Interviewer: The target is a deer protein, short palate, lung and nasal epithelium carcinoma-associated protein 2A-like: MFQLWKLVLLCGLLTGTSASLLNNRGNSFLRTVNSGLMSRRGIFDSTLEIILQRLKTELESRCLDEVVEETQETENLLEQLISRIFQEVNSDTRVRIRNVQVPDITFEATSDNSADVKIPITTNVTVNLPLLGDIVNLGLKVDLQTSVSIETDAETGDSKVVVGECTNNNPESISLTVLHRRFRLLNDAVDFAVNLVRQLVSSVVHDELCPRIRELLESLDAECVRKLIGEPQNTQQETEARR

The starting design is a 94-residue minibinder: DLSKAVLYQLVFFAELALKKNPNDVEAMEVLLSSAYKLFEIYKDSDSEEDKEIARKIYRYARETITKYLKKTTSEDVKAVLRKYAIKFDIKLNN

A model of the two together, with the target as the first chain:
């Protein structure tokens, strides 16, 4: 956990400039940090599994009762999962993530047996720098996209859910907006803070969030997924769901 | 000289390394040398915002040196702490 944070920061430092090559001490420091990062631990796995099982149960229940259109409940469980992942990353308290929201999860049919799944995530990020304190508040938007499809075994007739790659490792799928900055003339520190958050989020999305969402979607009942793909008229009825 | 952006990054990474290992002498040298370079940049400015930043850096250095003189068991780290206490003109009450 703390090691993933260091890995993200190390990648950001290496991609930001060649400035680390201007100082031999920088190279020795990076070697020390890298050796510490290799001692990872997966200390939050059981909590995430509980959340994933709850989310799976909720999604399967809602597929049987599609009239509900209660994406709010599904969004709440997914929000809990995402918040847990970012909470483990935040154990250092220098990057604080608040107000995690999943405003809208959409399934857009791409064929009779497939759909794109879009999961927009928004949150607020406060960056605290060791010398300067809370320097910037950022609005973060992450647009995750994956796909689901149904494959039927020609020999047994059994269907299974196949989940595509999490395709939004594009830098533009992570959007950061400066909401508030403390020091108007301290652009270098704000730029570092923005880069820091971008690298952290990119790593967390790739290494933690996408795999967990893939596991969840792969575990869904094929009938549930078929229902989500095959019912475009439910989209038109959501304007009537004001209860 | 290193840019301010690089110096902020070095302080941030060094602090993380020291939270894992308070006896990491190289991390302490990077932390305090980078903080001192930032302090020199800001203390000489006529801008009131920059002077406030310089005061924050001084306080951070004092708090860090005081904390790690208690936490570290490495005499090499303590030597770095005492070297930078002199450079920052920090009086220690230990």
């Amino acid at each position: 956990m703390f090691q993933l944070w260091k890995l993200v920061l190390l990648c950001g430092l290496l991609t930001g400039t060649s400035a680390s090559l201007l100082n031999n001490r920088g190279n020795s420091f990076l070697r020390t940090v890298n050796s510490g990062l290799m001692s990872r631990r997966g200390i939050f796995d059981s909590t995430l599994e509980i959340i994933l099982q709850r989310l799976k149960t909720e999604l399967e229940s809602r597929c049987l009762d599609e009239v509900v259109e209660e994406t709010q409940e599904t969004e709440n469980l997914l929000e809990q999962l995402i918040s847990r992942i970012f909470q483990e990353v935040n154990s250092d308290t220098r990057v604080r993530i608040r107000n995690v929201q999943v405003p809208d999860i959409t399934f857009e049919a791409t064929s009779d047996n497939s759909a794109d799944v879009k999961i927009p995530i928004t949150t607020n990020v406060t960056v605290n720098l060791p010398l300067l304190g809370d320097i910037v508040n950022l609005g973060l938007k992450v647009d995750l996209q994956t796909s689901v499809s149904i494959e039927t075994d020609a020999e047994t007739g059994d269907s299974k859910v196949v989940v595509g790659e999490c395709t939004n490792n594009n830098p533009e799928s992570i959007s950061l907006t400066v909401l508030h900055r403390r020091f108007r003339l301290l652009n270098d520190a704000v730029d570092f803070a923005v880069n820091l958050v971008r690298q952290l989020v990119s790593s967390v999305v790739h290494d933690e969030l996408c795999p967990r969402i893939r596991e969840l979607l792969e575990s869904l009942d094929a009938e549930c997924v078929r229902k989500l793909i095959g019912e475009p008229q439910n989209t038109q009825q959501e304007t009537e769901a004001r209860r | 000289d290193l840019s301010k952006a690089v110096l902020y990054q070095l302080v941030f990474f060094a602090e993380l390394a020291l939270k894992k290992n308070p006896n990491d002498v190289e991390a302490m040298e990077v932390l305090l040398s980078s903080a001192y370079k930032l302090f020199e940049i800001y203390k000489d400015s006529d801008s009131e915002e920059d002077k406030e930043i310089a005061r924050k850096i001084y306080r951070y250095a004092r708090e860090t040196i005081t904390k790690y003189l208690k936490k570290t068991t490495s005499e090499d780290v303590k030597a770095v702490l005492r070297k930078y206490a002199i450079k920052f003109d920090i009086k220690l009450n230990n």

Where do they meet?

Designer: Mainly, the binder's first and third helices lie against target loops around Leu131 and Leu186 and a target helix bearing Phe192. All structures and outcomes here are computed predictions, not measurements. Each round is compared with the reference, the best design so far.

Interviewer: The first round gives the binder phenylalanine in place of Lys4, tryptophan in place of Ala17, methionine in place of Glu49 and isoleucine in place of Tyr60. What happens?

Designer: It is a poorer predicted binder, with no reliable docking. In the reference, Lys4 meets the target's Asp188, Glu49 hydrogen-bonds to its Arg184 backbone, and Tyr60 covers its Pro130 and Leu131. Any of the mutations could be responsible.

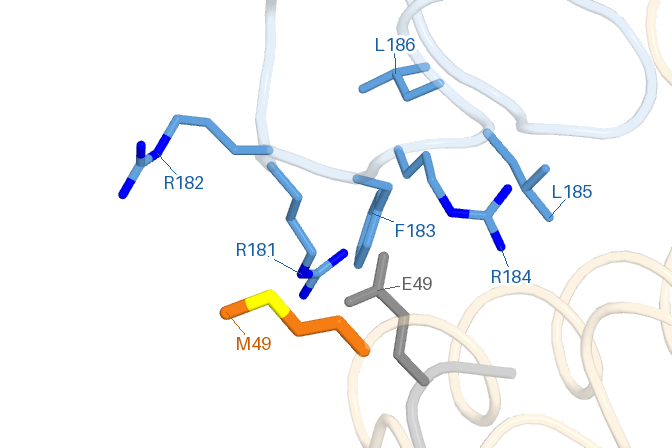
Methionine in place of Glu49 near target Phe183 and Arg184, with the old side chain gray, the new orange and target residues blue. These views use one predicted model apiece and draw its polar contacts as dashes; only those that persist from model to model count as bonds in the text.

Interviewer: And phenylalanine in place of Ala35, in the second helix?

Designer: Again a poorer predicted binder, without a trustworthy placement. Alanine only grazes the target's Leu131, and there may be no room for a ring.

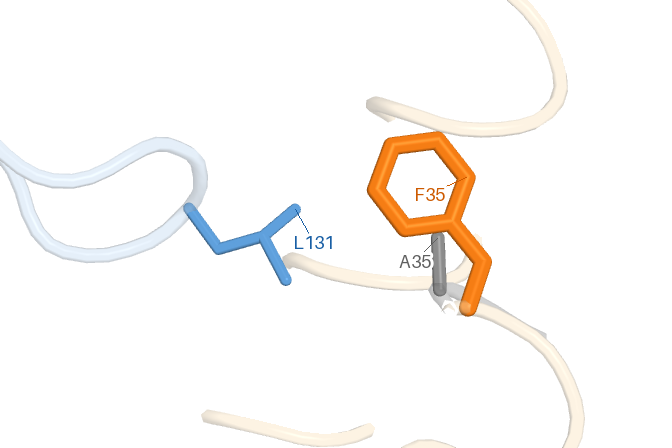
Phenylalanine in place of Ala35, with target Leu131.

Interviewer: What about leucine in place of Phe12, glutamine in place of Glu29, isoleucine in place of Val30 and valine in place of Ala35?

Designer: That makes a poorer predicted binder, its position uncertain. Phe12 sits among the target's Arg94, Leu129, Pro130, Phe192 and Leu196, so losing that ring is a plausible cause, though not isolated here.

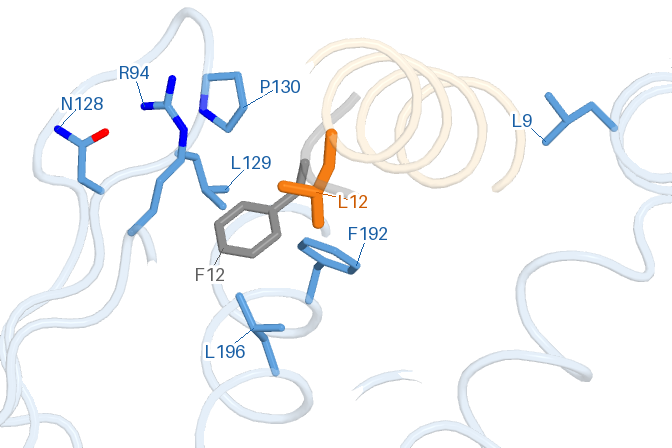
Leucine in place of Phe12, with target Arg94, Pro130 and Phe192.

Interviewer: Glutamine in place of Ala5, with phenylalanine in place of Tyr8?

Designer: This is a better predicted binder and becomes the reference. Position 5 trades the target's Asp188 for Phe192, while Phe8 keeps tyrosine's contacts with target Leu131, Leu132, Leu186 and Ala189. That greasy patch may prefer a ring without a hydroxyl, but the credit is shared.

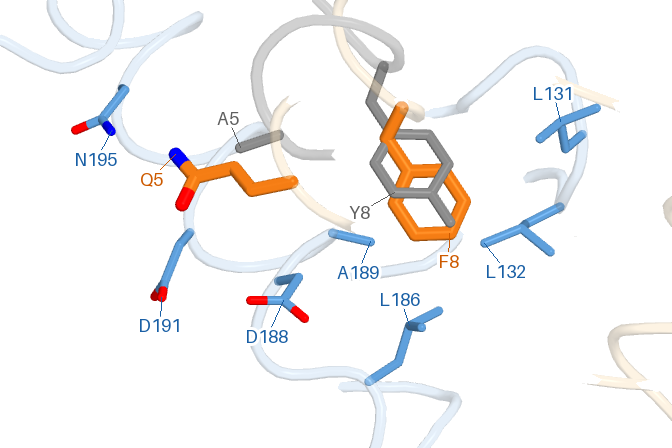
Phenylalanine in place of Tyr8 and glutamine in place of Ala5, with target Leu131, Leu186 and Asp188.

Interviewer: Histidine in place of Glu26, and lysine in place of Glu52?

Designer: The result is a poorer predicted binder. Neither residue at 26 holds a lasting contact, but Glu52 loses its salt bridge to the target's Arg182, making the charge reversal the likelier cause.

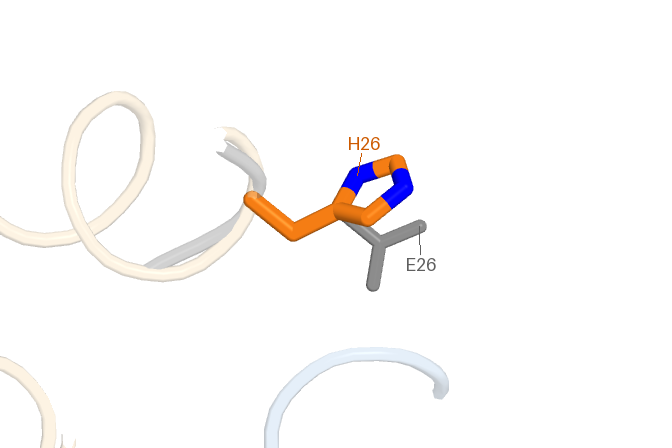
Histidine in place of Glu26, with no target residue close enough to draw.

Interviewer: Take tyrosine in place of Gln5, methionine in place of Phe8, arginine in place of Tyr42 and isoleucine in place of Lys56.

Designer: A poorer predicted binder, with no dependable pose. The replaced residues touch the target's Phe192 and its patch around Leu132, Phe183 and Leu186. Removing rings and adding charge there may be costly.

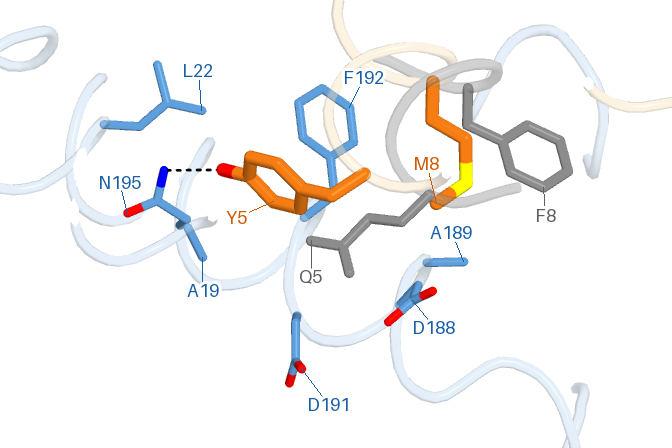
Tyrosine in place of Gln5 and methionine in place of Phe8, with target Ala189 and Phe192.

Interviewer: How about glutamate in place of Phe13?

Designer: It is neither a better nor a poorer predicted binder, so the reference stays. The binder shifts, and position 13 leaves the target's Leu10 for Leu30, Val33 and a salt bridge with Arg40. Gains and losses may cancel.

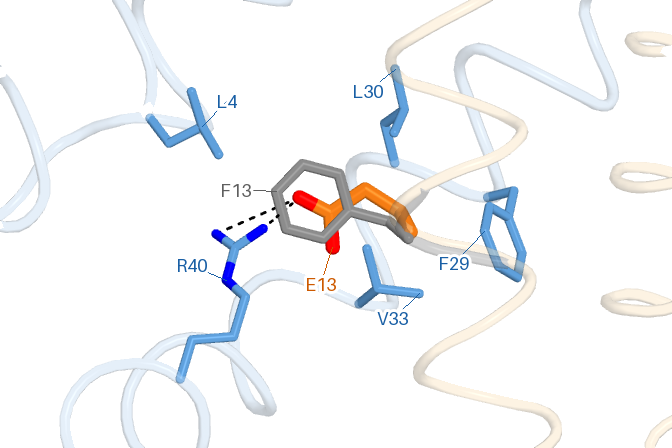
Glutamate in place of Phe13, with target Leu30, Val33 and Arg40.

Interviewer: Then isoleucine in place of Gln5, with leucine in place of Phe13?

Designer: That is a far poorer predicted binder, and no convincing complex emerges. Gln5 had met the target's Phe192, and Phe13 its Leu10. Since position 13 tolerates glutamate, I suspect isoleucine, whose branching suits helices less well, but that is unproven.

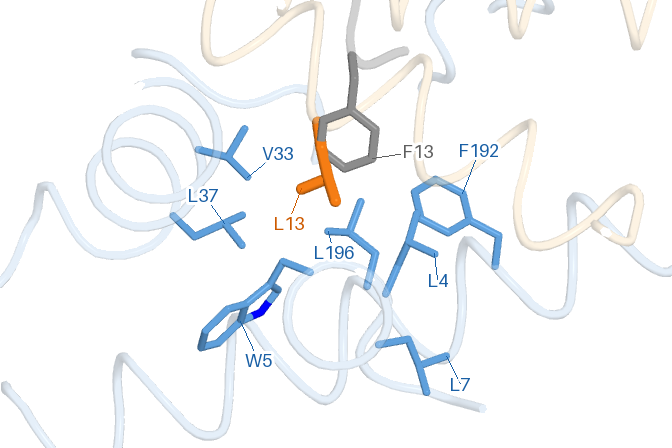
Leucine in place of Phe13, with target Val33, Leu37 and Phe192.

Interviewer: What does tyrosine in place of Phe12 do?

Designer: It gives a better predicted binder, which we carry forward. The pose moves, and the ring leaves the target's Leu129 but keeps Arg94, Pro130, Phe192 and Leu196. A hydroxyl may suit this pocket's polar rim, though the contacts alone don't explain the gain.

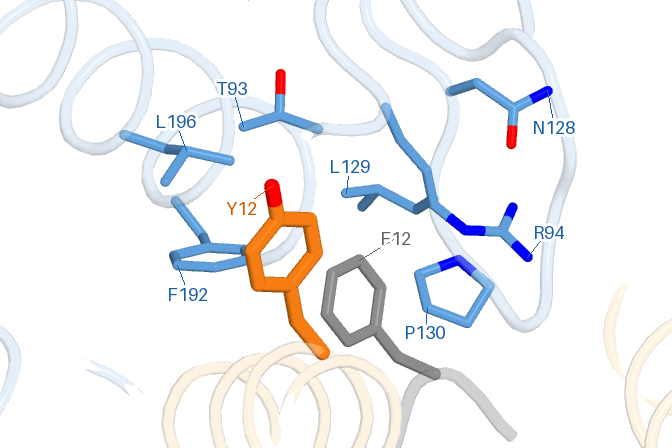
Tyrosine in place of Phe12, with target Thr93, Arg94 and Pro130.

Interviewer: And leucine in place of Tyr12?

Designer: A far poorer predicted binder, lacking a credible pose. This time leucine is the only mutation, which suggests that spanning the target's Pro130 and Phe192 takes a broad aromatic ring.

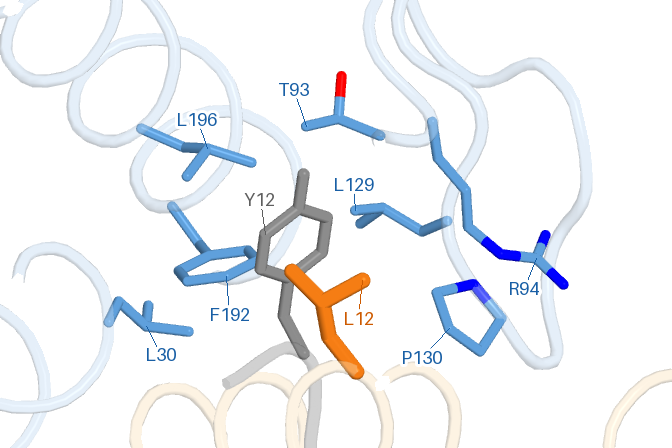
Leucine in place of Tyr12, with target Pro130, Phe192 and Leu196.

Interviewer: In the fourth helix, glutamate in place of Asp76 and valine in place of Lys83?

Designer: The design is a comparable predicted binder and isn't kept. Neither position consistently reaches the target, before or after.

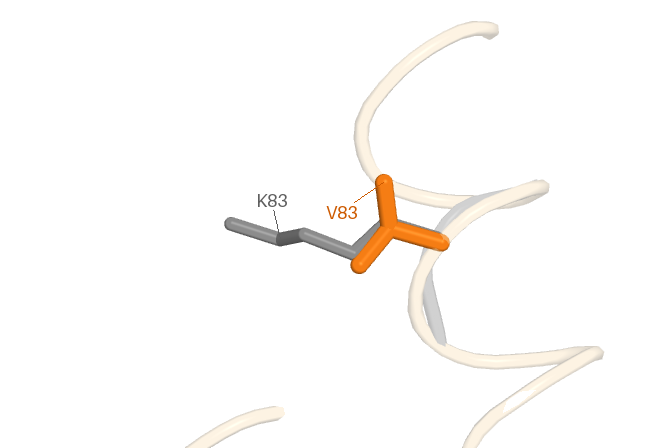
Valine in place of Lys83, with no target residue close enough to draw.

Interviewer: Glycine in place of Asp1, plus glutamate in place of Lys37?

Designer: About as good a predicted binder, so the reference stands. Both positions previously lacked stable contacts. In a shifted pose, Gly1 brushes the target's Gln3 and Glu37 pairs with its Lys6, so a new salt bridge need not bring a gain.

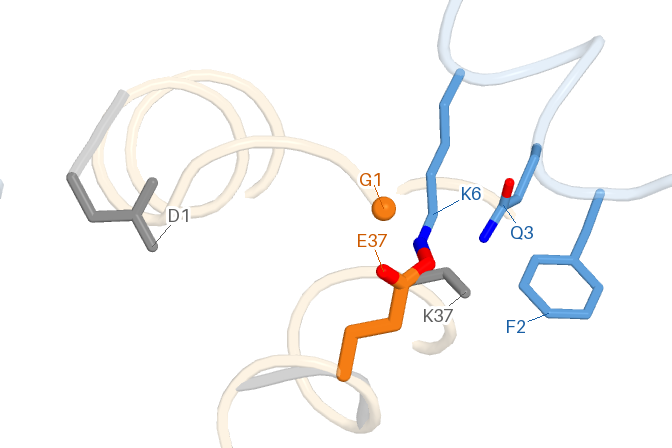
Glutamate in place of Lys37 and glycine in place of Asp1, with target Gln3 and Lys6.

Interviewer: What about tyrosine in place of Phe13 and glutamine in place of Lys37?

Designer: Together they make a better predicted binder, our new reference. The ring at 13 moves from the target's Phe29 and Val33 to Phe192, while position 37 stays out of steady contact. That points toward tyrosine, without isolating it.

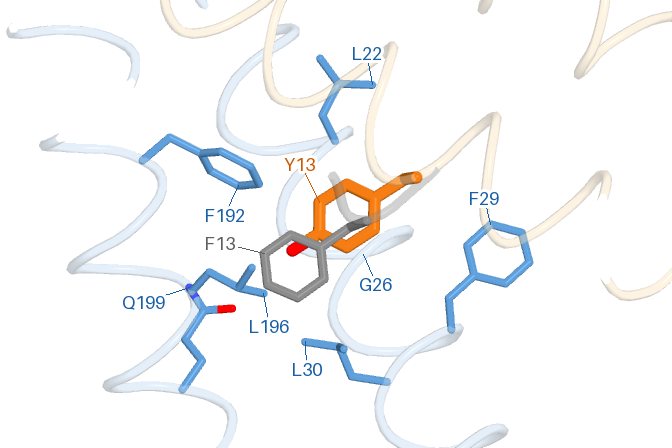
Tyrosine in place of Phe13, with target Phe29, Phe192 and Gln199.

Interviewer: Serine in place of Glu15?

Designer: This one is a poorer predicted binder. Serine still touches the target's Pro130, but the salt bridge to its Arg94 goes and the pose shifts. The charge pair probably helps hold the first helix in position.

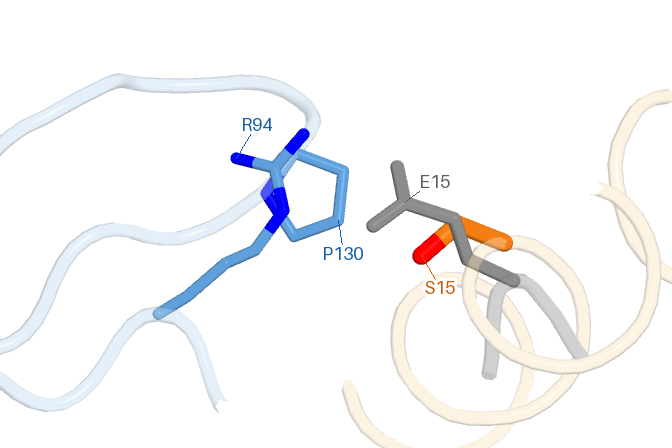
Serine in place of Glu15, with target Arg94 and Pro130.

Interviewer: Alanine in place of Gln5, with glutamate in place of Tyr13?

Designer: The pair yields a poorer predicted binder. Either residue at 5 touches the target's Asp188, but position 13 slides from its Phe192 to Leu30 and Val33 as the binder moves. Both mutations undo parts of earlier gains, so either could matter.

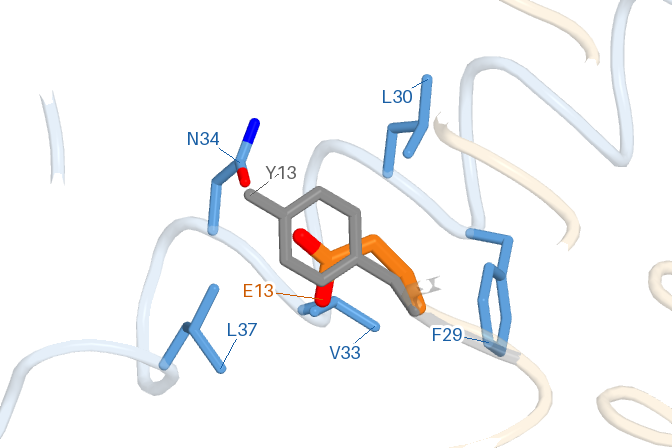
Glutamate in place of Tyr13, with target Leu30 and Val33.

Interviewer: Consider arginine in place of Leu16, phenylalanine in place of Glu29, proline in place of Glu48 and valine in place of Lys83.

Designer: That is a better predicted binder, and all four go into the reference. The pose changes. Where leucine only skimmed the target's Asp92, Arg16 forms a salt bridge and hydrogen-bonds to the backbones of target Leu37 and Asp92. Position 29, previously without a firm partner, nestles against the target's Trp5, Leu9, Ser18, Leu21 and Leu22. Val83 now meets target Leu13, while position 48 stays clear. The added polar and hydrophobic contacts may both contribute.

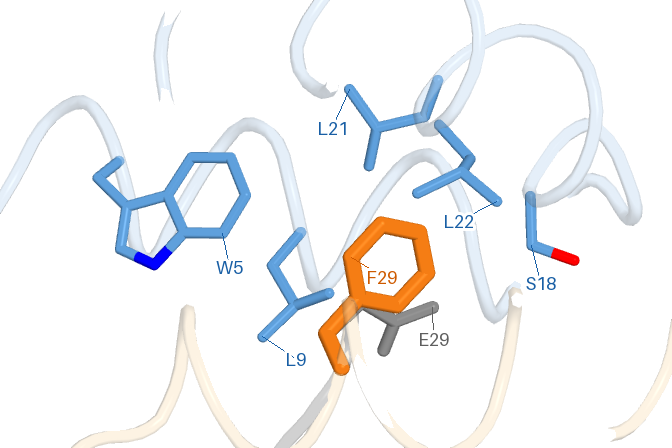
Phenylalanine in place of Glu29, with target Trp5, Leu9, Leu21 and Leu22.

Interviewer: And phenylalanine in place of Leu2, phenylalanine in place of Tyr13, lysine in place of Glu26 and serine in place of Glu52?

Designer: A far poorer predicted binder. Phe2 adds a contact with the target's Gly26, and Phe13 keeps its packing but loses tyrosine's hydrogen bonds to target Asn34 and Gln199. The salt bridges from Glu26 to target Arg25 and from Glu52 to target Arg182 also vanish. These polar losses probably add up.

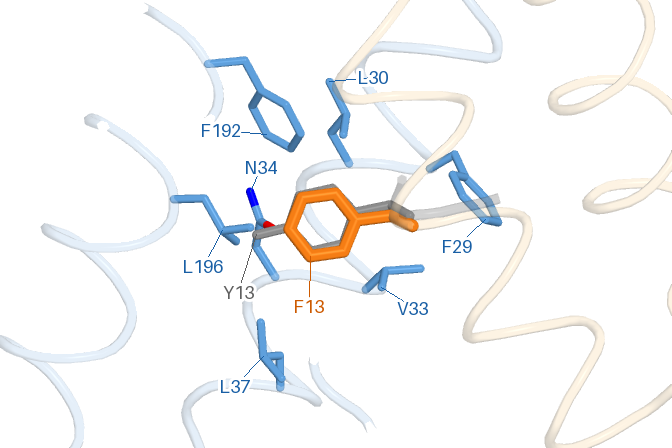
Phenylalanine in place of Tyr13, with target Leu30, Asn34 and Phe192.

Interviewer: Which design comes out best?

Designer: The one from round sixteen, a far better predicted binder than the start, with a confidently modelled interface. It carries Gln5, Phe8, Tyr12, Tyr13, Arg16, Phe29, Gln37, Pro48 and Val83: DLSKQVLFQLVYYAERALKKNPNDVEAMFVLLSSAYQLFEIYKDSDSPEDKEIARKIYRYARETITKYLKKTTSEDVKAVLRVYAIKFDIKLNN

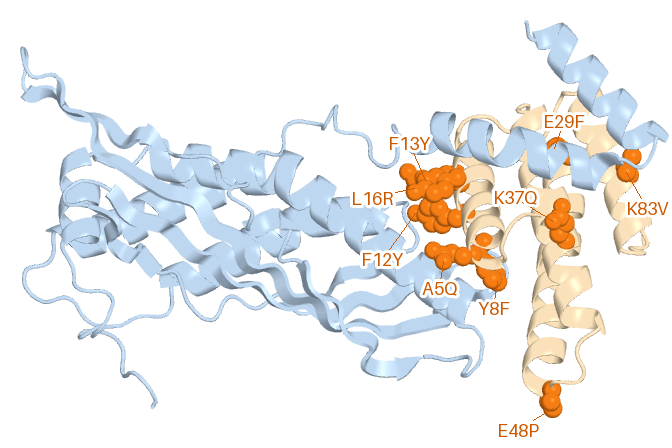
The final complex, target pale blue and binder pale orange, with side chains that differ from the start as orange spheres.

Interviewer: So what does this target want from a binder?

Designer: The predictions favor rings on its hydrophobic patches: the binder's Phe8 by target Leu131 and Leu186, Phe29 by target Trp5 and Leu22, and Tyr12 and Tyr13 by target Phe192. Tyr12 has the clearest support, and in the final model it also hydrogen-bonds to the target's Thr93 backbone, while Tyr13 bonds to its Asn34 and Gln199. Glutamine at 5 fits alongside.

Around these they favor complementary charges: the binder's Glu15, Glu26 and Glu52 facing target Arg94, Arg25 and Arg182, and its Arg16 facing target Asp92. Of these, only Glu15 is tested alone. They disfavor leucine at 12, a bulky ring at 35, and removing or reversing those acidic charges.